A nanobody against a HicA family toxin

The chemical problem at this site was to satisfy oil and charge side by side. Aromatic and aliphatic side chains on the target's helices lay near an arginine on a loop, so a binder had to cover a greasy surface while leaving room and polar partners for a positive charge. The target was a HicA family toxin of a type II toxin-antitoxin system from Chloroflexota, and the binder was a 119-residue nanobody. All structures and binding effects here were computed, and none was measured.

Target sequence: MSKKPEKTFALIFEKPDRNDIDWDDFITLLIYLGASIRQQGGSAHGIKLRNEYAVFHKPHPGHTLYQADLKRIRRFFTNAAIKKVEK

Starting nanobody: EVQLLESGGGLVQPGGSLRLSCAASGRTISTYIMAWFRQAPGKERELVSEINRGGSTNYADSVKGRFTISRDNSKNTLYLQMNSLKPEDTAVYYCNALRLSRSFALAYWGQGTLVTVSS

Co-folded model of the target and the binder:
Amino acid sequence: MSKKPEKTFALIFEKPDRNDIDWDDFITLLIYLGASIRQQGGSAHGIKLRNEYAVFHKPHPGHTLYQADLKRIRRFFTNAAIKKVEK
Amino acid sequence: EVQLLESGGGLVQPGGSLRLSCAASGRTISTYIMAWFRQAPGKERELVSEINRGGSTNYADSVKGRFTISRDNSKNTLYLQMNSLKPEDTAVYYCNALRLSRSFALAYWGQGTLVTVSS
Repeated sequence: MSKKPEKTFALIFEKPDRNDIDWDDFITLLIYLGASIRQQGGSAHGIKLRNEYAVFHKPHPGHTLYQADLKRIRRFFTNAAIKKVEK
Repeated sequence: EVQLLESGGGLVQPGGSLRLSCAASGRTISTYIMAWFRQAPGKERELVSEINRGGSTNYADSVKGRFTISRDNSKNTLYLQMNSLKPEDTAVYYCNALRLSRSFALAYWGQGTLVTVSS
């Protein structure tokens, strides 16, 4: 359980950017971390983890994360990990 | 490894109060973002409150002013004081410990404690 989400997280941050990270594994990682996920129509998924929110699109066709999204996914996790001081 | 054990749930009338505890073992909770989540029947799990390493807190709008999260690092325990309870607060409440960095993600979850608010 914890090993697969940890592997997915590591792959997302690996360089050079991977093109083989499965969307369902990304979703599993998000659930493991406590994110909420809401389908917003079509391929769009609204994702909230703690105080961070972003929209990511499920791949079409195929089932792996777009390489173009990896930088944005990393920023989402980094921002969720760095607790902003409120006020 | 961190193990989290919730306690303090039970049956309470509307307007009542409960205090939930989450005892942690294995590692100190001071390095984690600690949180309470809840899941009502037929609904998705939702964040109720969180407290970061520096002590800053956030609350879901539905519980602001009624619930207070706190942490006692000397007892390695997280608390949720729940006042003015309403039937819609009925849920299983889960303790969560989260650390994220560029190199790893660690999340730990308790088994949950049931809170029922009913007359």

Numbering runs sequentially along each chain and follows no antibody scheme. At the start, the binder's E50 formed a salt bridge with the target's R50, which also took a hydrogen bond from binder N96 and lay against binder L98. In CDR3, L100, A105 and A107 covered target F9, Y32, L33, A80 and A81 between them. The binder's A107 and W109 made hydrogen bonds at target Y32, while framework R45 bonded to the backbone of target I31 and framework F37 rested on target G34. Each step mutated the working design, meaning the best binder so far, and was compared with it.

Step 1. Carrying I33Y, the binder was predicted to bind like the starting design. In CDR1, I33 had only grazed the target's R50. The tyrosine reached further, hydrogen bonding to the backbone of target I82 and leaning on V85. These new contacts brought no clear gain, perhaps because accommodating the ring cost as much as they returned. The isoleucine stayed.

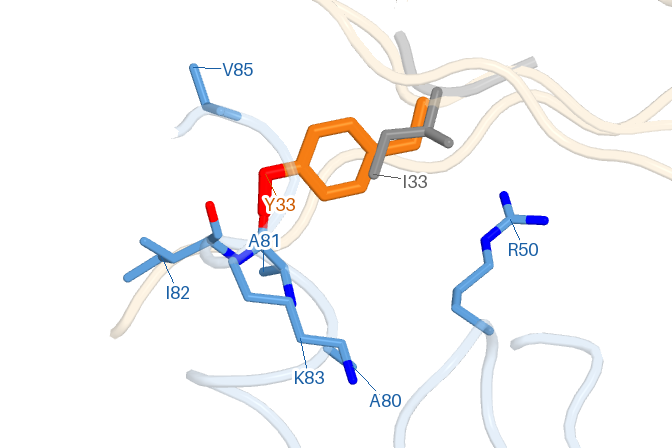
Binder mutation I33Y near target R50, I82 and V85, with the old side chain gray, the new one orange and target residues blue. Dashes in these pictures mark polar contacts in a single prediction; the text follows the consensus of the predictions, so the two can differ.

Step 2. When S103Y+A107M was introduced, the computed verdict for binding was impairment. In CDR3, S103 had brushed target F9, while A107 sat against target Y32 and L33 and made a backbone hydrogen bond to Y32. The variant could not be placed reliably on the target. Methionine may have crowded that close approach, but the tyrosine's share is unknown, and both were dropped.

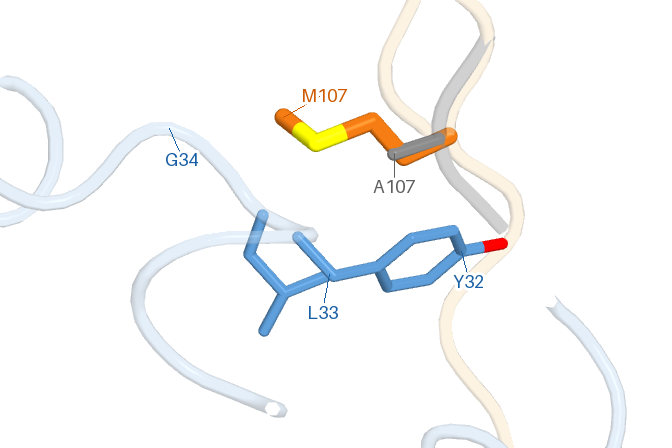
A107M, overlaid on the earlier design's pose, beside target Y32, L33 and G34.

Step 3. Predicted binding strength for the L98D+F104L variant seemed far lower than for the working design. L98, in CDR3, had lain against target R50, and F104 had skimmed target F9. No dependable binding mode emerged. An aspartate near an arginine sounds attractive, but it removes hydrophobic surface and is costly to bury, which may have mattered here. Neither mutation was kept.

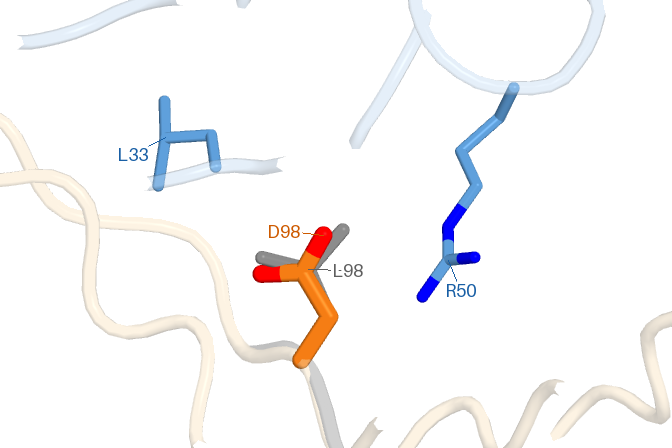
L98D, overlaid on the earlier design's pose, with target L33 and R50.

Step 4. With I33M, the binder was predicted to bind better than the working design. Where isoleucine had hardly reached target R50, M33 made a backbone hydrogen bond with it and settled against target A81. Elsewhere, binder R102 gained contact with target F13, and binder L100 let go of target A80. An unbranched, flexible side chain probably fitted this surface more easily than isoleucine or tyrosine. I33M entered the working design.

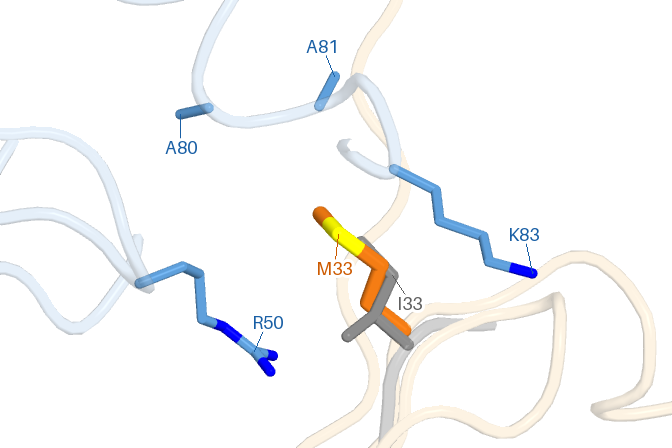
I33M beside target R50, A80, A81 and K83.

Step 5. On introducing M33I+R102Q, the modelled verdict was weaker binding. The restored isoleucine lay against target K84, giving up methionine's contacts with R50 and A81. In CDR3, R102 had rested on target F13, whereas glutamine only flicked past F9, F13 and T78. Undoing the previous step could explain the loss by itself, so the glutamine's effect remained open. The working design was unchanged.

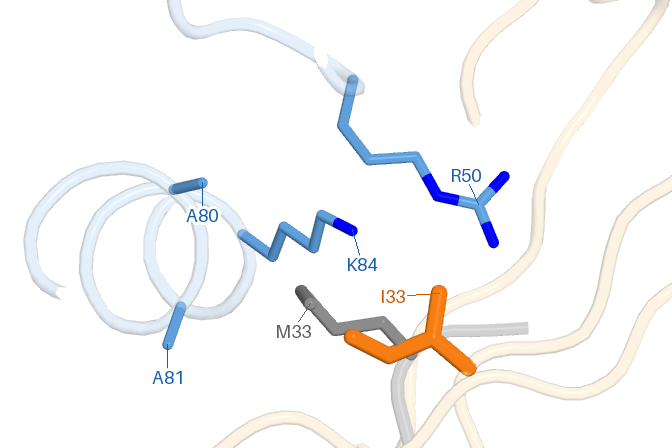
M33I among target R50, A80, A81 and K84.

Step 6. Binding of the A105D+A107H variant was computed to be much weaker than that of the working design. These CDR3 alanines had faced the target's helices, A105 at F9 and A107 at Y32 and L33. With both replaced, the model found no trustworthy arrangement. A carboxylate against a greasy patch and a ring in a snug spot were both plausible causes, and the alanines were retained.

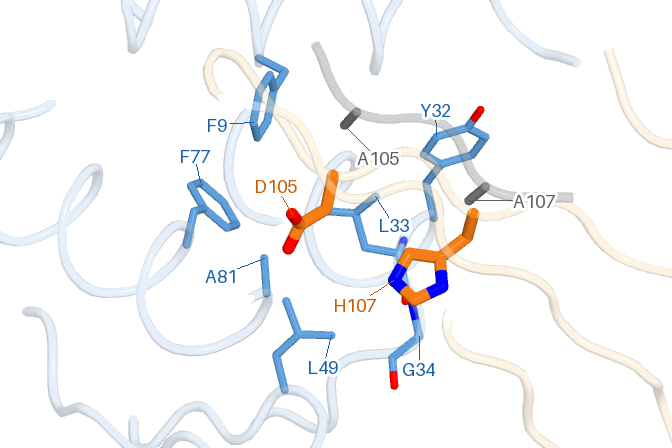
A105D+A107H, overlaid on the earlier design's pose, facing target F9, Y32 and L33.

Step 7. Carrying G54A+L98F, the binder was expected to bind worse than the working design. G54, in CDR2, had just reached target K83, and alanine held no lasting contact. F98 touched the same target residues as leucine, L33 and R50, so the contacts did little to explain the decline. A stiffer CDR2 or an ill-fitting ring might have been responsible. Both were set aside.

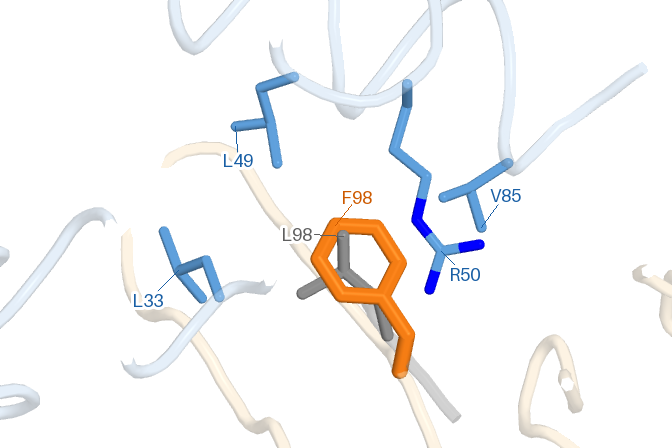
L98F with target L33, L49, R50 and V85.

Step 8. When M33Y+N58Y was introduced, the prediction was for impaired binding. Y33 lay against target K84 and lacked methionine's contacts with R50 and A81. In CDR2, N58 had hydrogen bonded to target N51, which the tyrosine merely brushed, and binder R102 also left target F13. Either mutation could have contributed, although the result agreed with tyrosine's having only matched isoleucine in step 1. Neither was adopted.

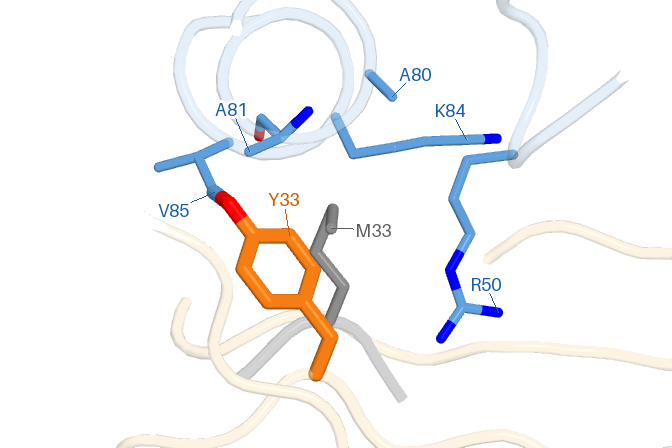
M33Y near target R50, A81, K84 and V85.

Step 9. Modelled binding strength for L98Y+L100F seemed far below that of the working design. These leucines formed a hydrophobic stretch of CDR3, L98 against target L33 and R50, and L100 against target F9, L33 and A81. The doubly aromatic variant had no credible docked position. The rings probably needed more space than this surface offered, and the leucines remained.

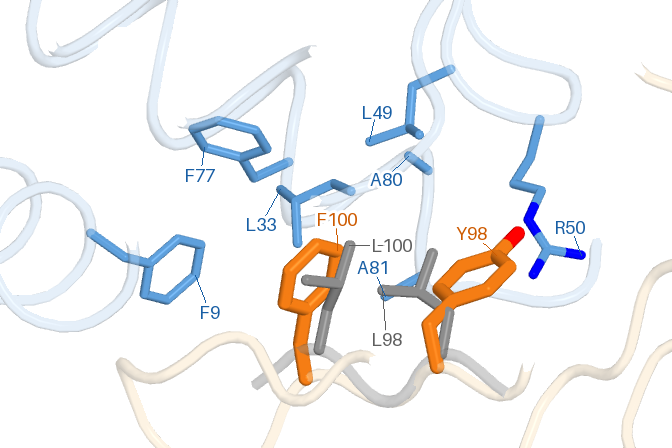
L98Y+L100F, overlaid on the earlier design's pose, with target F9, L33, R50 and A81.

Step 10. Bearing S101G, the binder was predicted to bind about as well as the working design. Serine and glycine alike made only glancing contact with target F9 from this CDR3 position. Binder R102 lost its contact with target F13 at no evident cost, suggesting that neither that contact nor the serine hydroxyl mattered much. The serine was left in place.

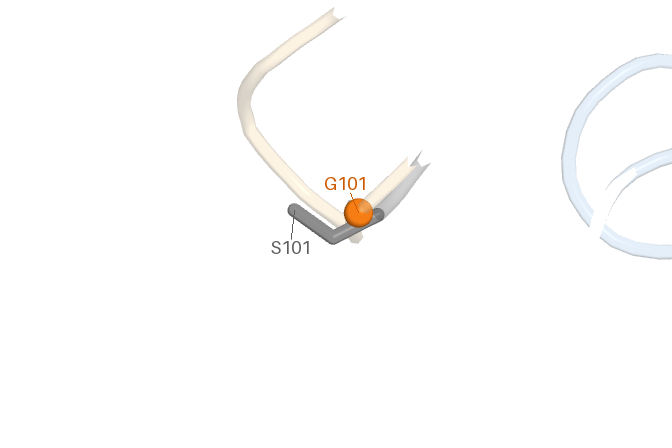
S101G, with no target residue near enough to be drawn.

Step 11. With F104G introduced, the computed verdict was essentially no change in binding. The phenylalanine had only skimmed target F9, and glycine did the same. A large hydrophobic side chain helps little unless it is buried, and this CDR3 ring appeared dispensable. That also cast suspicion on L98D as the damaging mutation in step 3. The working design kept F104.

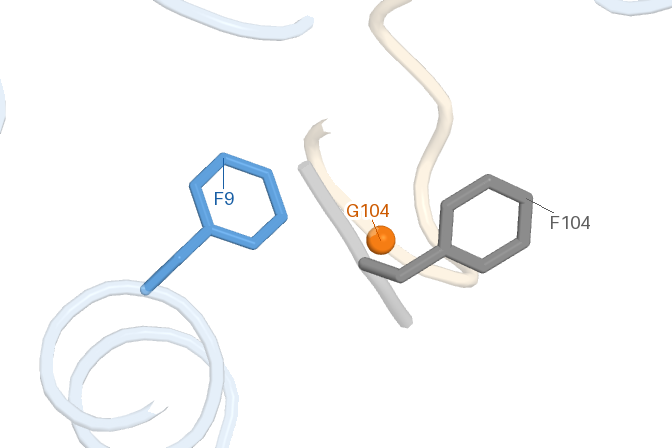
F104G next to target F9.

Step 12. Predicted binding strength for the E50Q variant seemed level with the working design. In CDR2, the binder's E50 had both lain against the target's R50 and formed a salt bridge with it. Glutamine kept the contact and lost the bridge. A neutral polar group of similar shape apparently sufficed, perhaps because the ion pair barely repaid the cost of shedding water. The glutamate stayed.

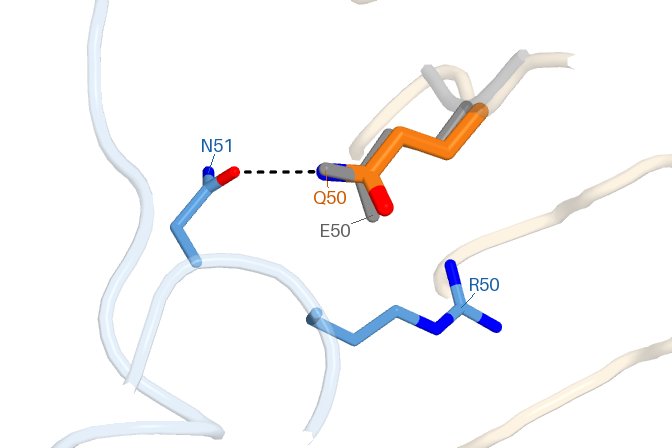
Binder E50Q beside target R50 and N51.

Step 13. Carrying L98A+R102G, the binder was predicted to bind far worse than the working design. The mutations stripped away the side chains that met target L33 and R50, and target F13, respectively, and the complex could no longer be modelled with confidence. Since the F13 contact had seemed expendable in step 10, losing leucine was the likelier cause, though glycine could also have loosened CDR3. Both were discarded.

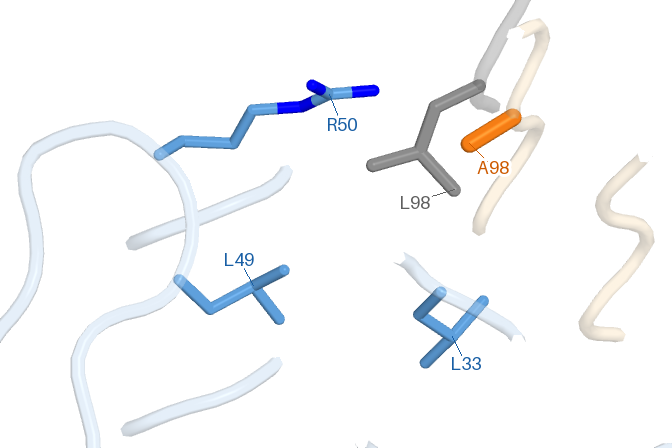
L98A, overlaid on the earlier design's pose, with target L33, L49 and R50.

Step 14. When R102T+A105Y was introduced, the modelled verdict was a severe impairment of binding. R102 had rested on target F13 and A105 on target F9, and the variant found no reliable seat. Tyrosine may have been too bulky for the space occupied by alanine, but the threonine was not tested alone. Neither went forward.

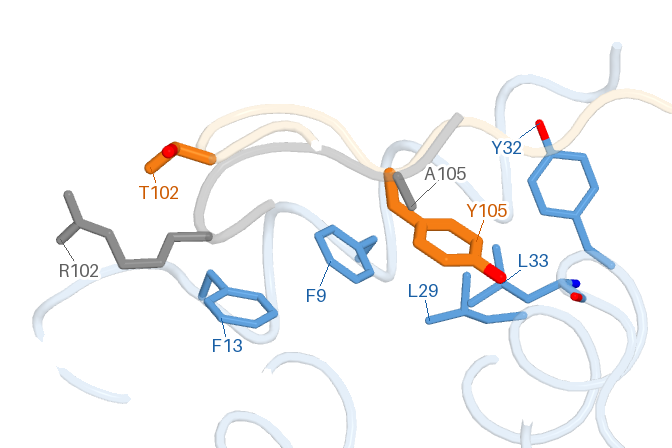
R102T+A105Y, overlaid on the earlier design's pose, near target F9, F13, Y32 and L33.

Step 15. Computed binding strength for the L100S+S103F variant seemed higher than for the working design. L100 had lain against target F9, L33 and A81, whereas serine lightly touched A81, I82, V85 and E86. F103, like the serine before it, only grazed target F9. The wider interface shifted: binder M33 moved from target A81 to K84 and V85, and framework E44 met target S36, while binder L98 left target R50 and binder A107 left target L33. The gain may have come from this reseating, and neither mutation could be credited alone. Both joined the working design.

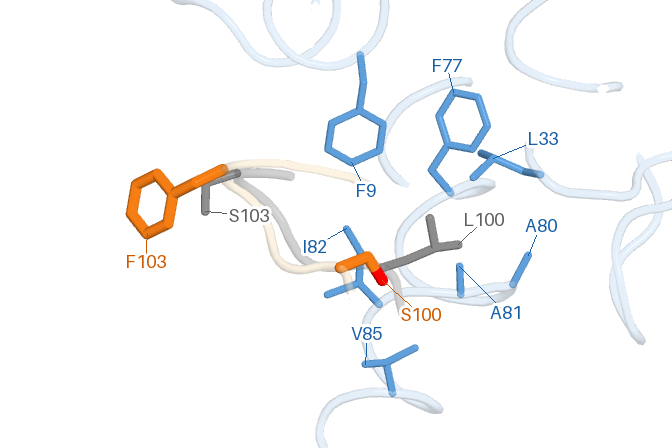
L100S+S103F with target F9, L33, A81, I82 and V85.

Step 16. With T31S+N52W, the binder was expected to bind much worse than the working design. Position 31, in CDR1, had no persistent contact before or after. In CDR2, tryptophan lay against target K84 and K87, which N52 had scarcely reached. Binder G54 also gained a backbone-to-backbone hydrogen bond with target K87, and binder E44 met target R38. The added contacts did not explain the large loss, and the pair was dropped.

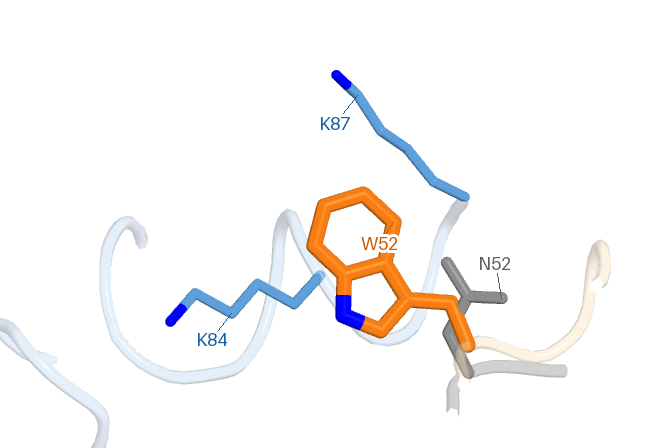
N52W beside target K84 and K87.

Step 17. On introducing A35D, the predicted verdict was a large loss of binding. This CDR1 alanine had been in faint contact with target R50, and the aspartate variant gave no convincing complex. Despite the nearby positive charge, a carboxylate may have been too enclosed here, or too close to the binder's own E50. The alanine was retained.

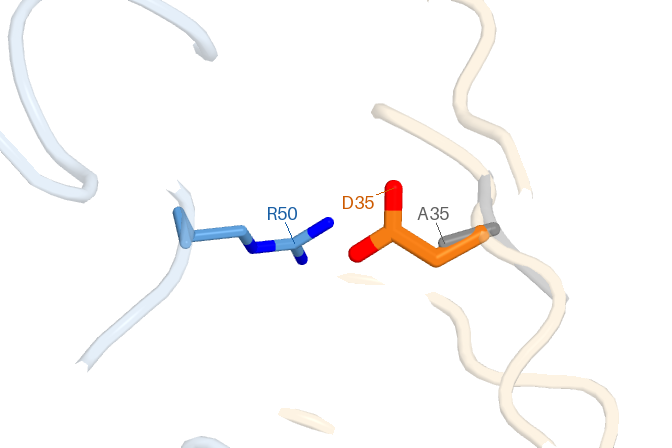
A35D, overlaid on the earlier design's pose, near target R50.

Step 18. Modelled binding strength for the E50K variant seemed far lower than for the working design. By now the binder's E50 formed salt bridges with both target R50 and K84, and also lay against K84. With lysine, no binding mode could be assigned reliably. Since glutamine had been tolerated earlier, repulsion between positive charges was a likelier explanation than the missing bridges alone. E50 stayed.

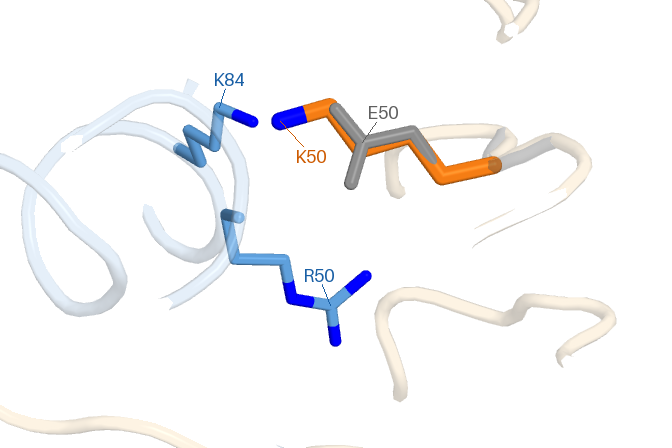
Binder E50K, overlaid on the earlier design's pose, with target R50 and K84.

Step 19. Carrying F104V+A105I, the binder was predicted to bind better than the working design. V104 brushed target F9 just as phenylalanine had, while I105 extended alanine's contact with F9 to include target L33. Binder S100 settled against target I82, and binder R45 lost its hydrogen bond to the backbone of target I31. Better filling of the greasy patch by isoleucine was a reasonable inference, given how little position 104 had mattered in step 11, but no variant isolated it. Both mutations were kept.

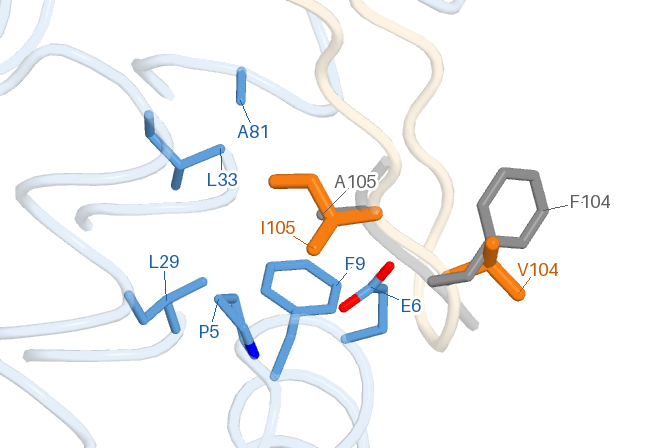
F104V+A105I near target E6, F9, L29 and L33.

That variant was the best overall. It differed from the start by I33M+L100S+S103F+F104V+A105I and was predicted to bind far better, with a confidently modelled interface.

Final nanobody: EVQLLESGGGLVQPGGSLRLSCAASGRTISTYMMAWFRQAPGKERELVSEINRGGSTNYADSVKGRFTISRDNSKNTLYLQMNSLKPEDTAVYYCNALRSSRFVILAYWGQGTLVTVSS

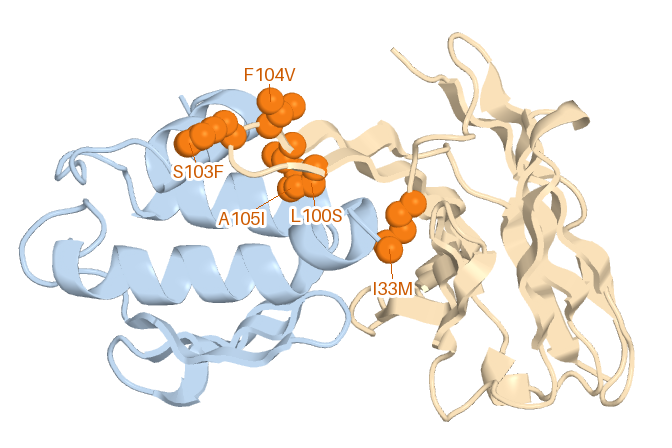
The whole final complex, with the target pale blue, the binder pale orange and side chains that differ from the start as orange spheres.

So what did this target want from a binder? On the helices, the predictions favored moderately sized aliphatic side chains: I105 against target F9 and L33, L98 against A81 and V85, and a flexible M33 against K84 and V85. The final design also placed a small S100 by target I82 and V85, F103 on target F13 and L106 by target E6. Beside target Y32 and G34, the binder's small A107 and its framework W109 held their hydrogen bonds from start to finish.

Around the target's R50, the predictions favored an acidic or neutral polar side chain at binder position 50, with N96 supplying a hydrogen bond and framework F37 and L47 lying alongside. They argued against lysine at 50 and aspartate at 35. Judging from paired mutations, and so less certainly, they also discouraged replacing L98, putting aspartate or tyrosine at 105, enlarging A107, or placing tryptophan at 52. Positions 101 and 104 tolerated glycine. Overall, the models favored side chains sized to the greasy surface and no added positive charge facing the target's R50 and K84.